Designing a nanobody against a Burkholderia UPF0303 protein

A tryptophan on a helix, with charged side chains and a histidine-bearing loop nearby, marked the site on the target, UPF0303 protein BamMC406_1480 from Burkholderia ambifaria. All structures and binding effects described here came from computation, not experiment.

Target sequence: MDIAHDLQSIGAQEQALVFPHFDPARAWALGNRMHALATARGHAIAIDIVTFGQPLFYAALAGATPDNADWVRRKRNVVAHFRRSSYAIGLRMQQAGASLADKHGLPLSDYSPHGGSFPLTVAGAGVIGSITASGLPQRADHEFVVEALCAELGQDYAALALARS

Starting nanobody: EVQLVESGGGVVQPGGSLRLSCAASGFSFSYYGMSWVRQAPGKGPEWVSWISYYRGRTFYADSVKGRFTISRDNSKNTLYLQMNSLRPEDTALYYCARDSDGERPGGIDYSSQGTLVTVSS

Structure prediction before any mutation:
């Protein structure tokens, strides 16, 4: 029951959090915003911004490990494949009682359908990349990215945030 | 139907050991993180340990680090907790829980009924 409501809310987030333009300078600004927010909160996370084919920003905060980098890669691969947030795809799999390996032939070694990677969407161009955080519980990873995007785009995070569980 | 059935509880002297098992069915065990949680008499639940479905990453509560070991056998759909150097304060109802998170604990969505562990002279 929670899953259907969360999927609807994530759909609204994905529709609202769209850049009018995006370039490496914008990626640097967003990445530094995310880094500053994570630092202020003491988060031991990795942050990743890519377009499909080009890394634009990566930072590992204090306490992040190589394991976080592996989770970043596997989460962003879900966004690249489905053009939806990794949390939405994970919730769909949970709702269906299925796994990506069984339903889609996508191995765990390369795909992680868990919250923390969000589609980088540009008006008129569609999804061109992903914005990813790794190191928190998956709902918190997802919401950290959404909150940072809301601040960057001037959107109201309180209106777009997932319901408290 | 999701089922988690634990076993291995009992009475043990301080300094002793027990191994708890949790048999899982009704879901794809290999794709879920799993936790052990305990509840001492008159107290609220205390998270004990968690293991990921991916590469066997583990986390422990500070109160049990170095004494307890969580493990899983995906071929048997079974979660384990090896408890060594047991203390009277480890006396509790121990239950296993399914966790929808794979990177860190935090998404418990189903819990077993529990098995009693009593540590006393």
């Amino acid at each position: 029951m929670d899953i259907a409501h969360d999927l609807q809310s994530i759909g609204a987030q994905e529709q609202a959090l769209v850049f009018p333009h995006f370039d490496p300078a914008r990626a640097w600004a967003l990445g530094n915003r995310m880094h500053a927010l994570a630092t202020a909160r003491g988060h031991a996370i990795a942050i990743d911004i890519v377009t499909f084919g080009q890394p634009l920003f990566y930072a590992a905060l204090a306490g992040a490990t190589p394991d976080n980098a592996d989770w970043v890669r596997r989460k962003r691969n879900v966004v690249a494949h489905f053009r939806r947030s990794s949390y939405a795809i994970g919730l769909r799999m949970q709702q269906a009682g299925a796994s990506l390996a069984d339903k889609h032939g996508l191995p765990l070694s390369d795909y992680s359908p868990h919250g923390g990677s969000f589609p980088l969407t540009v008006a008129g161009a569609g999804v061109i990349g992903s914005i990813t955080a790794s190191g928190l519980p998956q709902r918190a990873d997802h919401e950290f990215v959404v909150e940072a995007l809301c601040a960057e785009l001037g959107q109201d995070y309180a209106a777009l945030a997932l319901a408290r569980s | 139907e999701v089922q988690l059935v634990e076993s291995g509880g009992g009475v043990v002297q301080p300094g002793g050991s027990l191994r708890l098992s949790c048999a899982a069915s009704g879901f794809s065990f290999s794709y879920y993180g799993m936790s052990w949680v305990r509840q001492a008499p008159g107290k609220g639940p205390e998270w004990v340990s968690w293991i990921s479905y991916y590469r066997g990453r583990t986390f422990y509560a500070d109160s049990v680090k170095g004494r307890f070991t969580i493990s899983r056998d995906n071929s048997k759909n079974t979660l384990y907790l090896q408890m060594n150097s047991l203390r009277p304060e480890d006396t509790a109802l121990y239950y296993c829980a399914r966790d929808s998170d794979g990177e860190r604990p935090g998404g418990i969505d189903y819990s077993s009924q529990g098995t009693l562990v009593t540590v006393s002279s």

Residues are numbered sequentially along each chain, not by an antibody scheme. Swaps always refer to the binder, and each mutant was built on and compared with the current lead, initially the starting nanobody.

The first swap, S100D, replaced a serine whose backbone hydrogen-bonded to target Gln138. From what the model said, it likely diminished binding. Asp100 kept that bond and added one to target His114, but binder Arg104 lost its bond to target Gly135, so losses elsewhere may have outweighed the gain.

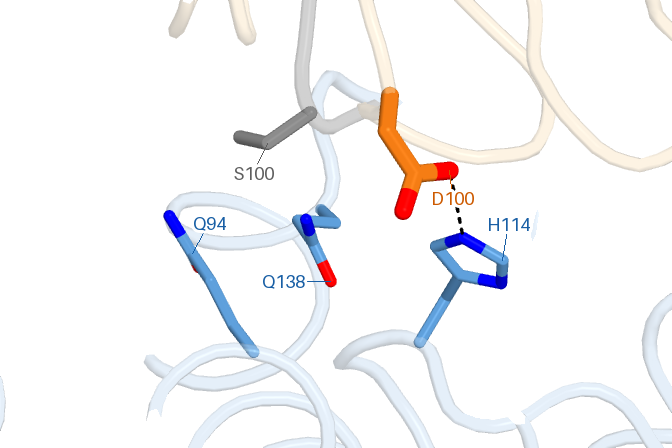
S100D, with the old side chain gray, the new one orange, and target Gln94, His114 and Gln138 blue. In every panel, a dashed line is a polar contact in that particular model; the description keeps to bonds found in a majority of the models.

G102P replaced a glycine that grazed target Trp71 and His114. With this swap, the binder's predicted engagement was impaired. Proline rested against both residues, but binder Arg57 and Arg104 lost some packing, perhaps because the stiffer loop settled differently.

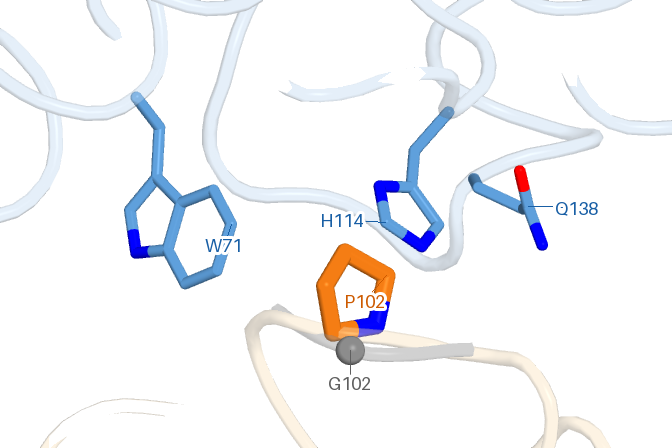
G102P beside target Trp71, His114 and Gln138.

The next mutant combined S100D and G102P with R104K, replacing an arginine that lay along target Gly135, Leu136 and Pro137. The change greatly hurt predicted binding. No reliable bound arrangement emerged, so contacts could not explain why.

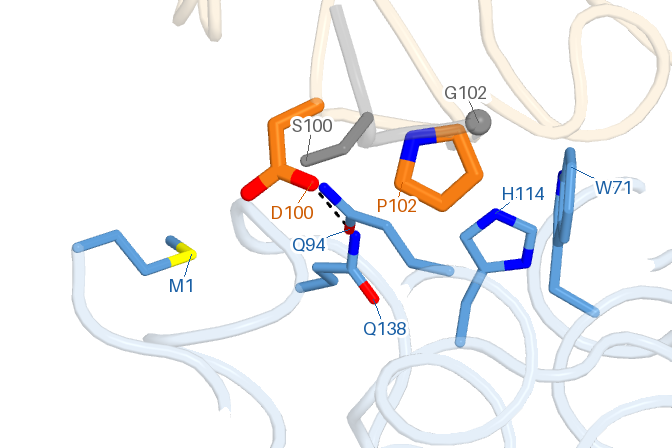
S100D and G102P near target Trp71, His114 and Gln138.

S100D and G102P were then joined by Y54D. Binder Tyr54 had hydrogen-bonded to target Asp70 and Arg74 and leaned on Trp71 and Leu108. According to the model, binding was likely much diminished. The binder's placement became uncertain; repulsion from target Asp70 was one possible contributor.

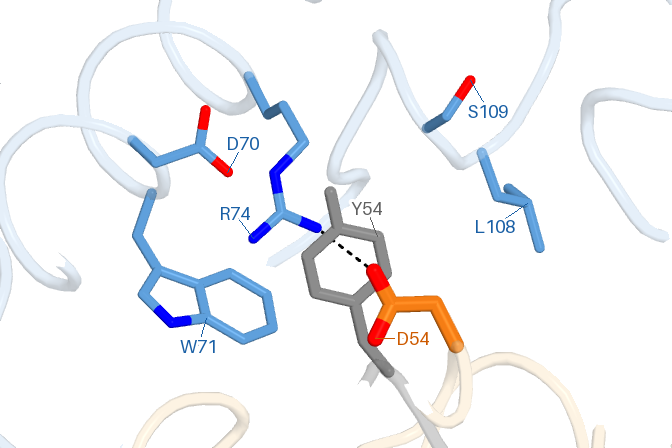
Y54D among target Asp70, Trp71, Arg74 and Leu108.

Y53S removed a ring that touched target Leu108 and His114 and hydrogen-bonded to the latter. Once the binder took it on, modelled engagement was impaired. Serine only brushed these residues and was probably too short to fill the space.

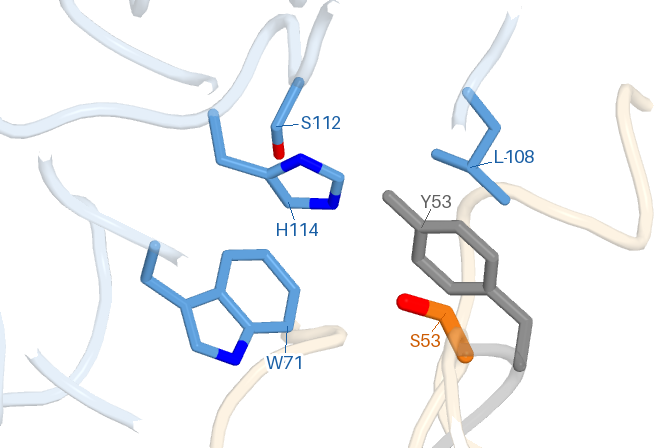
Y53S near target Trp71, Leu108 and His114.

Another mutant combined S100D and G102P with D101N. Binder Asp101 had contacted target Pro137 and Gln138, bonding to the latter's backbone. The change helped predicted binding, and this mutant became the current lead.

The binder shifted. Its Asp100 now lay against target Pro137 and Gln138, hydrogen-bonding to Gln138 and the Arg139 backbone. Binder Asn101 bonded to the backbone of target Gly135, and Pro102 rested on target Trp71 and His114. Moving the negative charge one position along may have matched this target loop better, although no swap could be credited alone. Swaps that had been unfavorable singly thus belonged to a favorable combination.

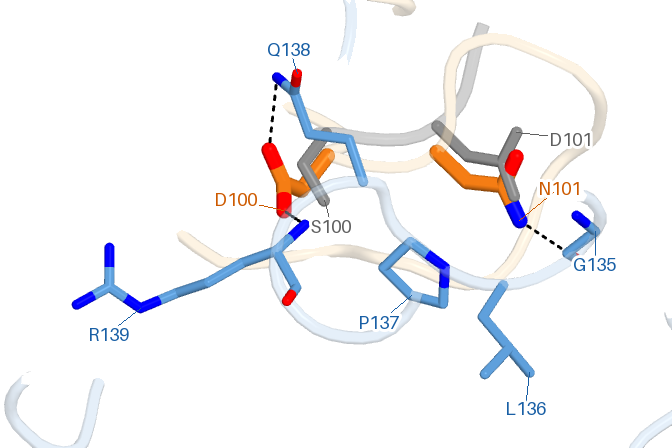
D101N and S100D along target Gly135 to Arg139, with the old binder laid onto the new pose.

S28Y enlarged a serine that scarcely reached target Gln94. The model suggested slightly enhanced binding, and the swap was carried forward. Tyrosine covered target Gln94, Gly97 and Ala98 and bonded to the Ser99 backbone, apparently using a surface beyond the serine's reach.

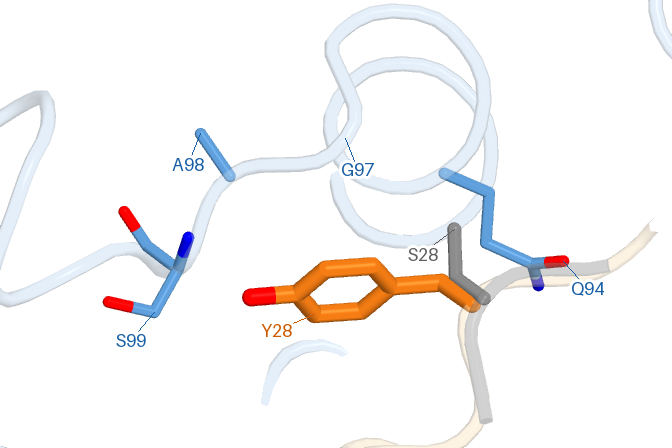
S28Y beside target Gln94, Gly97, Ala98 and Ser99.

Y54D was next made alone. In the current lead, Tyr54 touched target Leu108 and Ser109 and bonded to the latter's backbone. With aspartate there, expected engagement was impaired. Asp54 merely grazed target Arg74, suggesting that a short, charged group could not replace the ring against leucine.

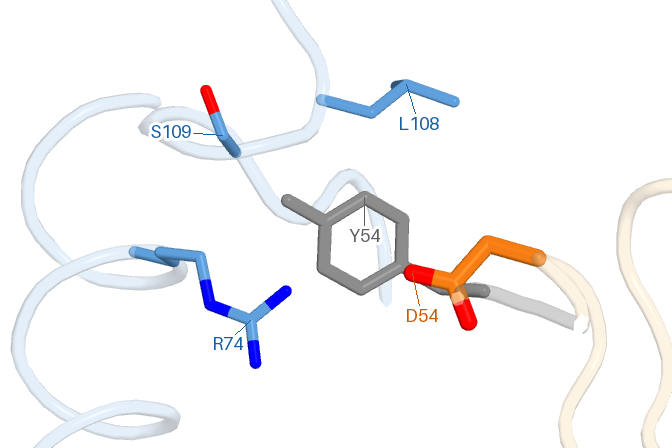
Y54D near target Arg74, Leu108 and Ser109.

D100W, N101V and E103Y came together. Binder Asp100 and Asn101 had held the target loop from Gly135 to Arg139. Binder Glu103 had formed a salt bridge with target Lys75, lain against Trp71, and hydrogen-bonded to Asn68, Ser134 and the Gly135 backbone. The change severely hurt predicted binding. No dependable complex resulted, plausibly because bulky or nonpolar groups had replaced a polar network.

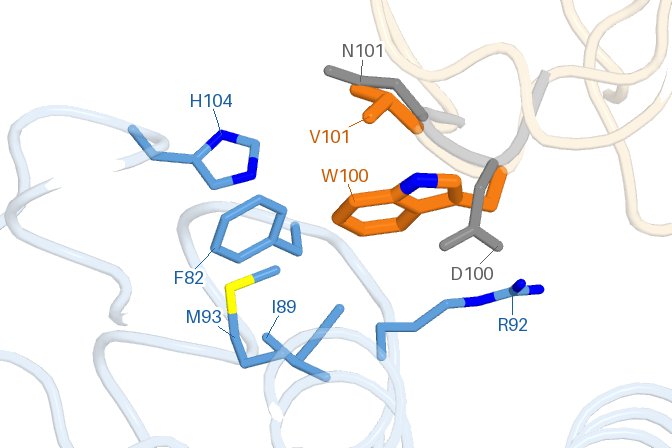
D100W and N101V with target Phe82, Ile89, Arg92 and Met93, the old binder laid onto the new pose.

P102S replaced the proline against target Trp71 and His114. From what the model said, it likely had little effect on binding, and proline stayed. Serine touched the same residues, so the ring seemed dispensable.

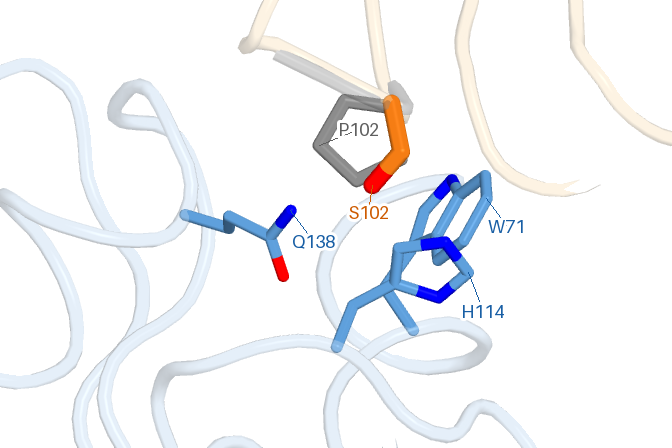
P102S beside target Trp71, His114 and Gln138.

F27N, Y31F and E103N followed as one mutant. Binder Phe27 had no steady contact, while Glu103 held its polar network. Binder Tyr31 touched target Met93, Ser99, Leu108 and Pro113 and bonded to Leu100 and His114. With these swaps, predicted engagement was slightly impaired. Asn27 reached target Gly97, and Phe31 lost the bond to target Leu100. Asn103 bonded to target Trp71 and Ser134 but lacked the salt bridge, a possible cost that could not be separated from the other swaps.

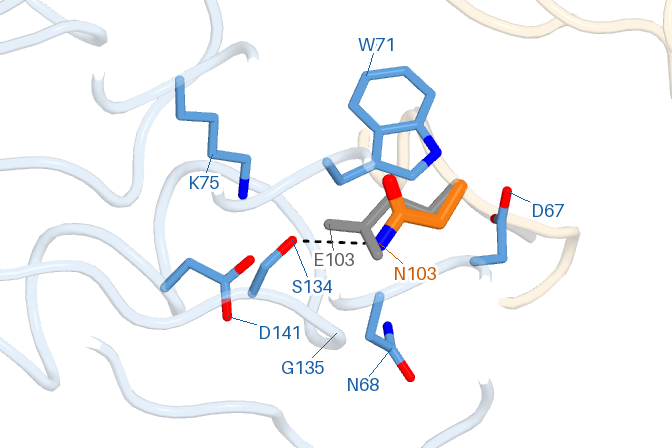
E103N among target Asn68, Trp71, Lys75 and Ser134.

Y28W exchanged the tyrosine lying on target Gln94, Gly97 and Ala98. The change was about neutral for modelled binding and was not kept. Tryptophan retained target Gly97 and Ala98 but lost Gln94 and the Ser99 bond, suggesting that aromatic coverage mattered more than that bond.

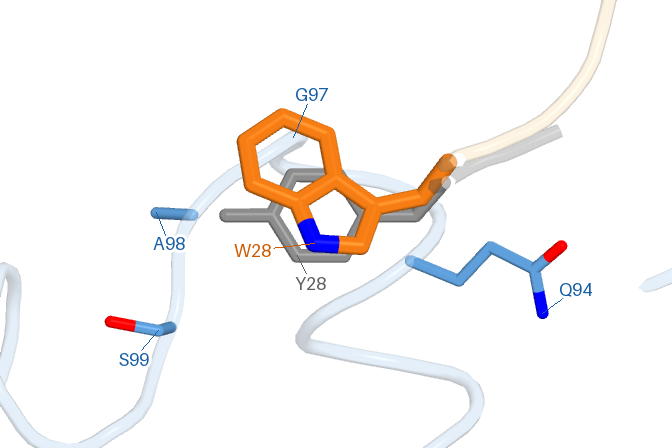
Y28W beside target Gln94, Gly97, Ala98 and Ser99.

E103W altered only the glutamate paired with target Lys75. The model indicated greatly diminished binding. It could not place the binder reliably, and a large, uncharged indole probably suited neither the space nor the polar partners.

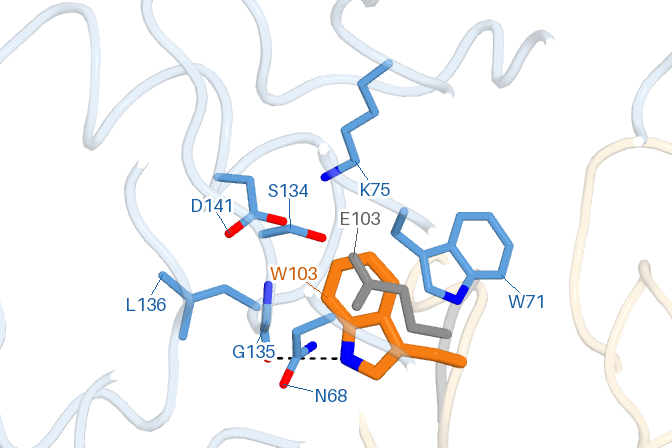
E103W among target Asn68, Trp71, Lys75 and Ser134.

P102G restored glycine where proline met target Trp71 and His114. The binder's expected engagement was preserved, and the current lead stood. Glycine only skimmed target Trp71, again implying that proline's packing contributed little.

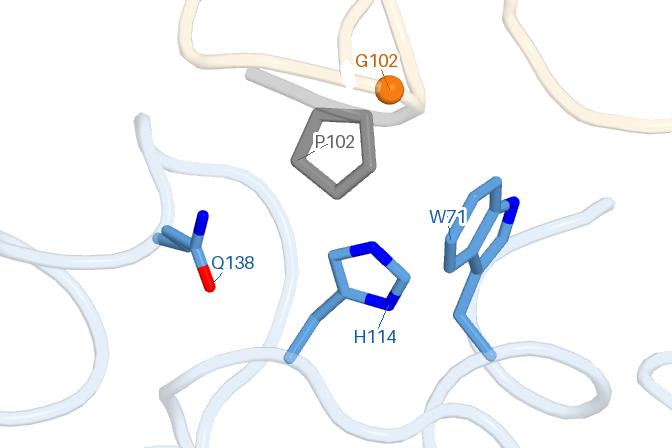
P102G near target Trp71, His114 and Gln138.

Y31D removed the ring contacting target Met93, Ser99, Leu108 and Pro113. The change hurt computed binding. Asp31 kept only its backbone bond to target His114; its short, charged side chain apparently offered nothing in exchange for the lost packing.

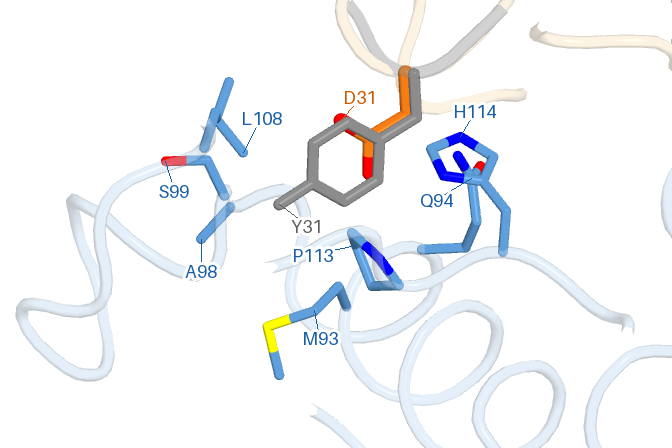
Y31D among target Met93, Ser99, Leu108, Pro113 and His114.

P102Y put an aromatic ring where proline touched target Trp71 and His114. By the model's account, binding likely fell sharply. No trustworthy arrangement remained to inspect, but since glycine and serine had been tolerated, crowding was the likely cause.

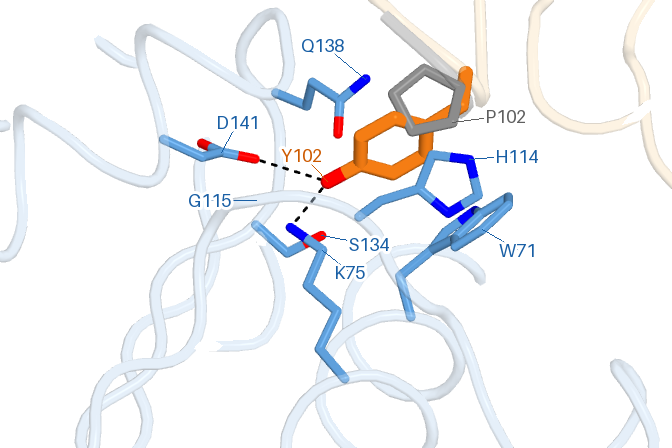
P102Y near target Trp71, Lys75, His114 and Ser134.

R57Q, D100V and E103H replaced, respectively, the binder's partners for target Asp67, Gln138 and Lys75. With these swaps, predicted engagement was severely impaired. The binder found no convincing position, perhaps because salt bridges and hydrogen bonds were removed together.

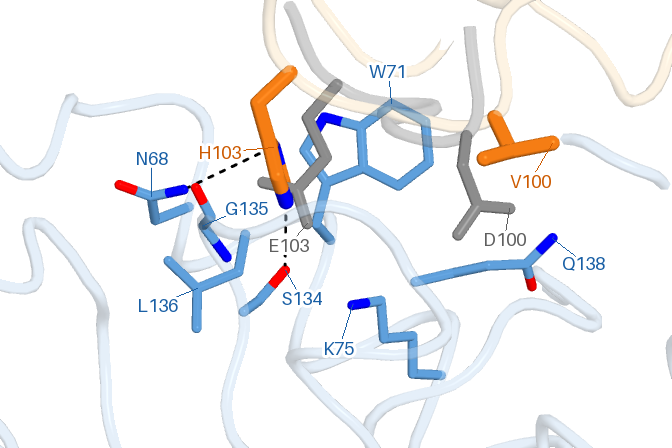
E103H and D100V with target Trp71, Lys75, Ser134 and Gln138.

Y31Q replaced the tyrosine that lay against target Met93 and Pro113 and bonded to the Leu100 backbone. The change slightly helped predicted binding and entered the current lead. Gln31 kept its backbone bond to target His114, settled against that residue, and bonded to the backbone of target Gly90. Its neutral amide, on a longer chain than aspartate's, may have compensated for the missing ring.

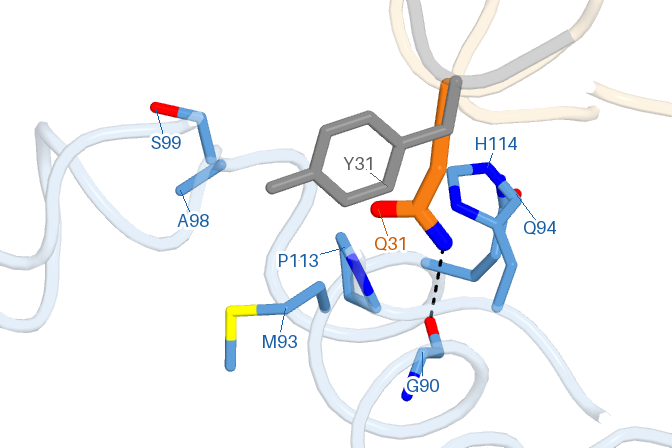
Y31Q among target Gly90, Met93, Pro113 and His114.

Y28R, Q31L and E103D altered the ring over target Gly97, the amide bonded to target Gly90, and the acid paired with target Lys75. From what the model said, binding was likely much diminished. No reliable contacts could be read. Aspartate kept the charge but may have lacked the reach, though either accompanying swap could also have been responsible.

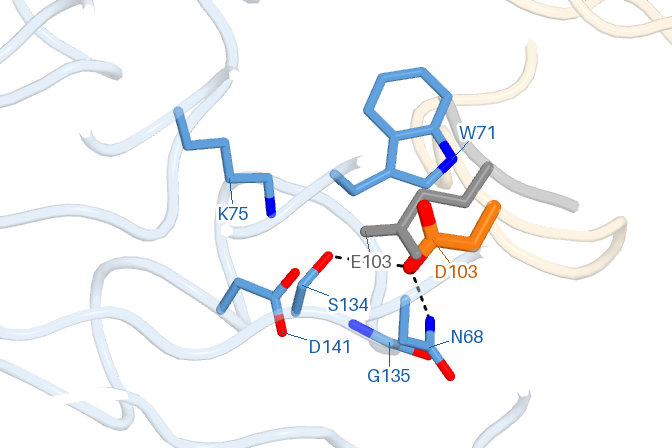
E103D among target Asn68, Trp71, Lys75 and Ser134.

The best design carried S28Y, Y31Q, S100D, D101N and G102P, and was predicted to bind far better than the starting nanobody.

Final sequence: EVQLVESGGGVVQPGGSLRLSCAASGFYFSQYGMSWVRQAPGKGPEWVSWISYYRGRTFYADSVKGRFTISRDNSKNTLYLQMNSLRPEDTALYYCARDDNPERPGGIDYSSQGTLVTVSS

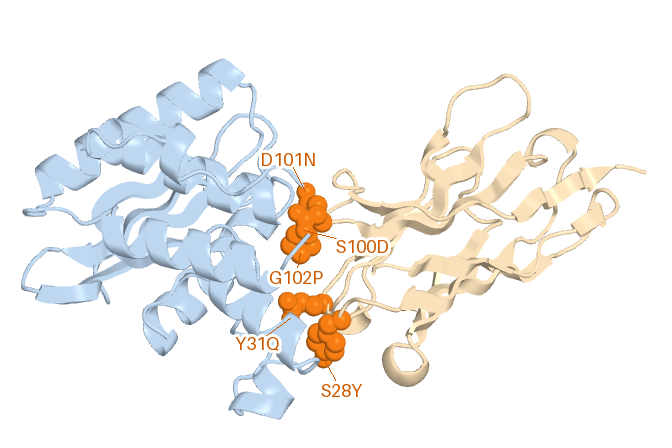
The whole final complex, with the target pale blue, the binder pale orange, and side chains that differ from the start as orange spheres.

Overall, the predictions favored a polar binder loop against the target stretch from Ser134 to Arg139. Binder Glu103 linked that stretch to target Asn68, Trp71 and Lys75, despite the like charge of nearby Asp141. Every mutant that replaced it fared worse, although only tryptophan was tested alone. Binder Asp100 and Asn101, introduced together with Pro102, supplied hydrogen bonds to the target backbone. In that setting, position 102 needed only to be small: proline, serine or glycine.

Around this core, the predictions favored an aromatic residue at binder position 28, glutamine narrowly over tyrosine at 31, and tyrosines at 53 and 54 against target Trp71, His114 and Leu108. Binder Arg57 and Arg104 retained contacts with target Asp67 and Gly135, respectively, but were never varied alone. The swaps to avoid were those that put a bulky ring at 102 or 103, aspartate at 31 or 54, or serine at 53.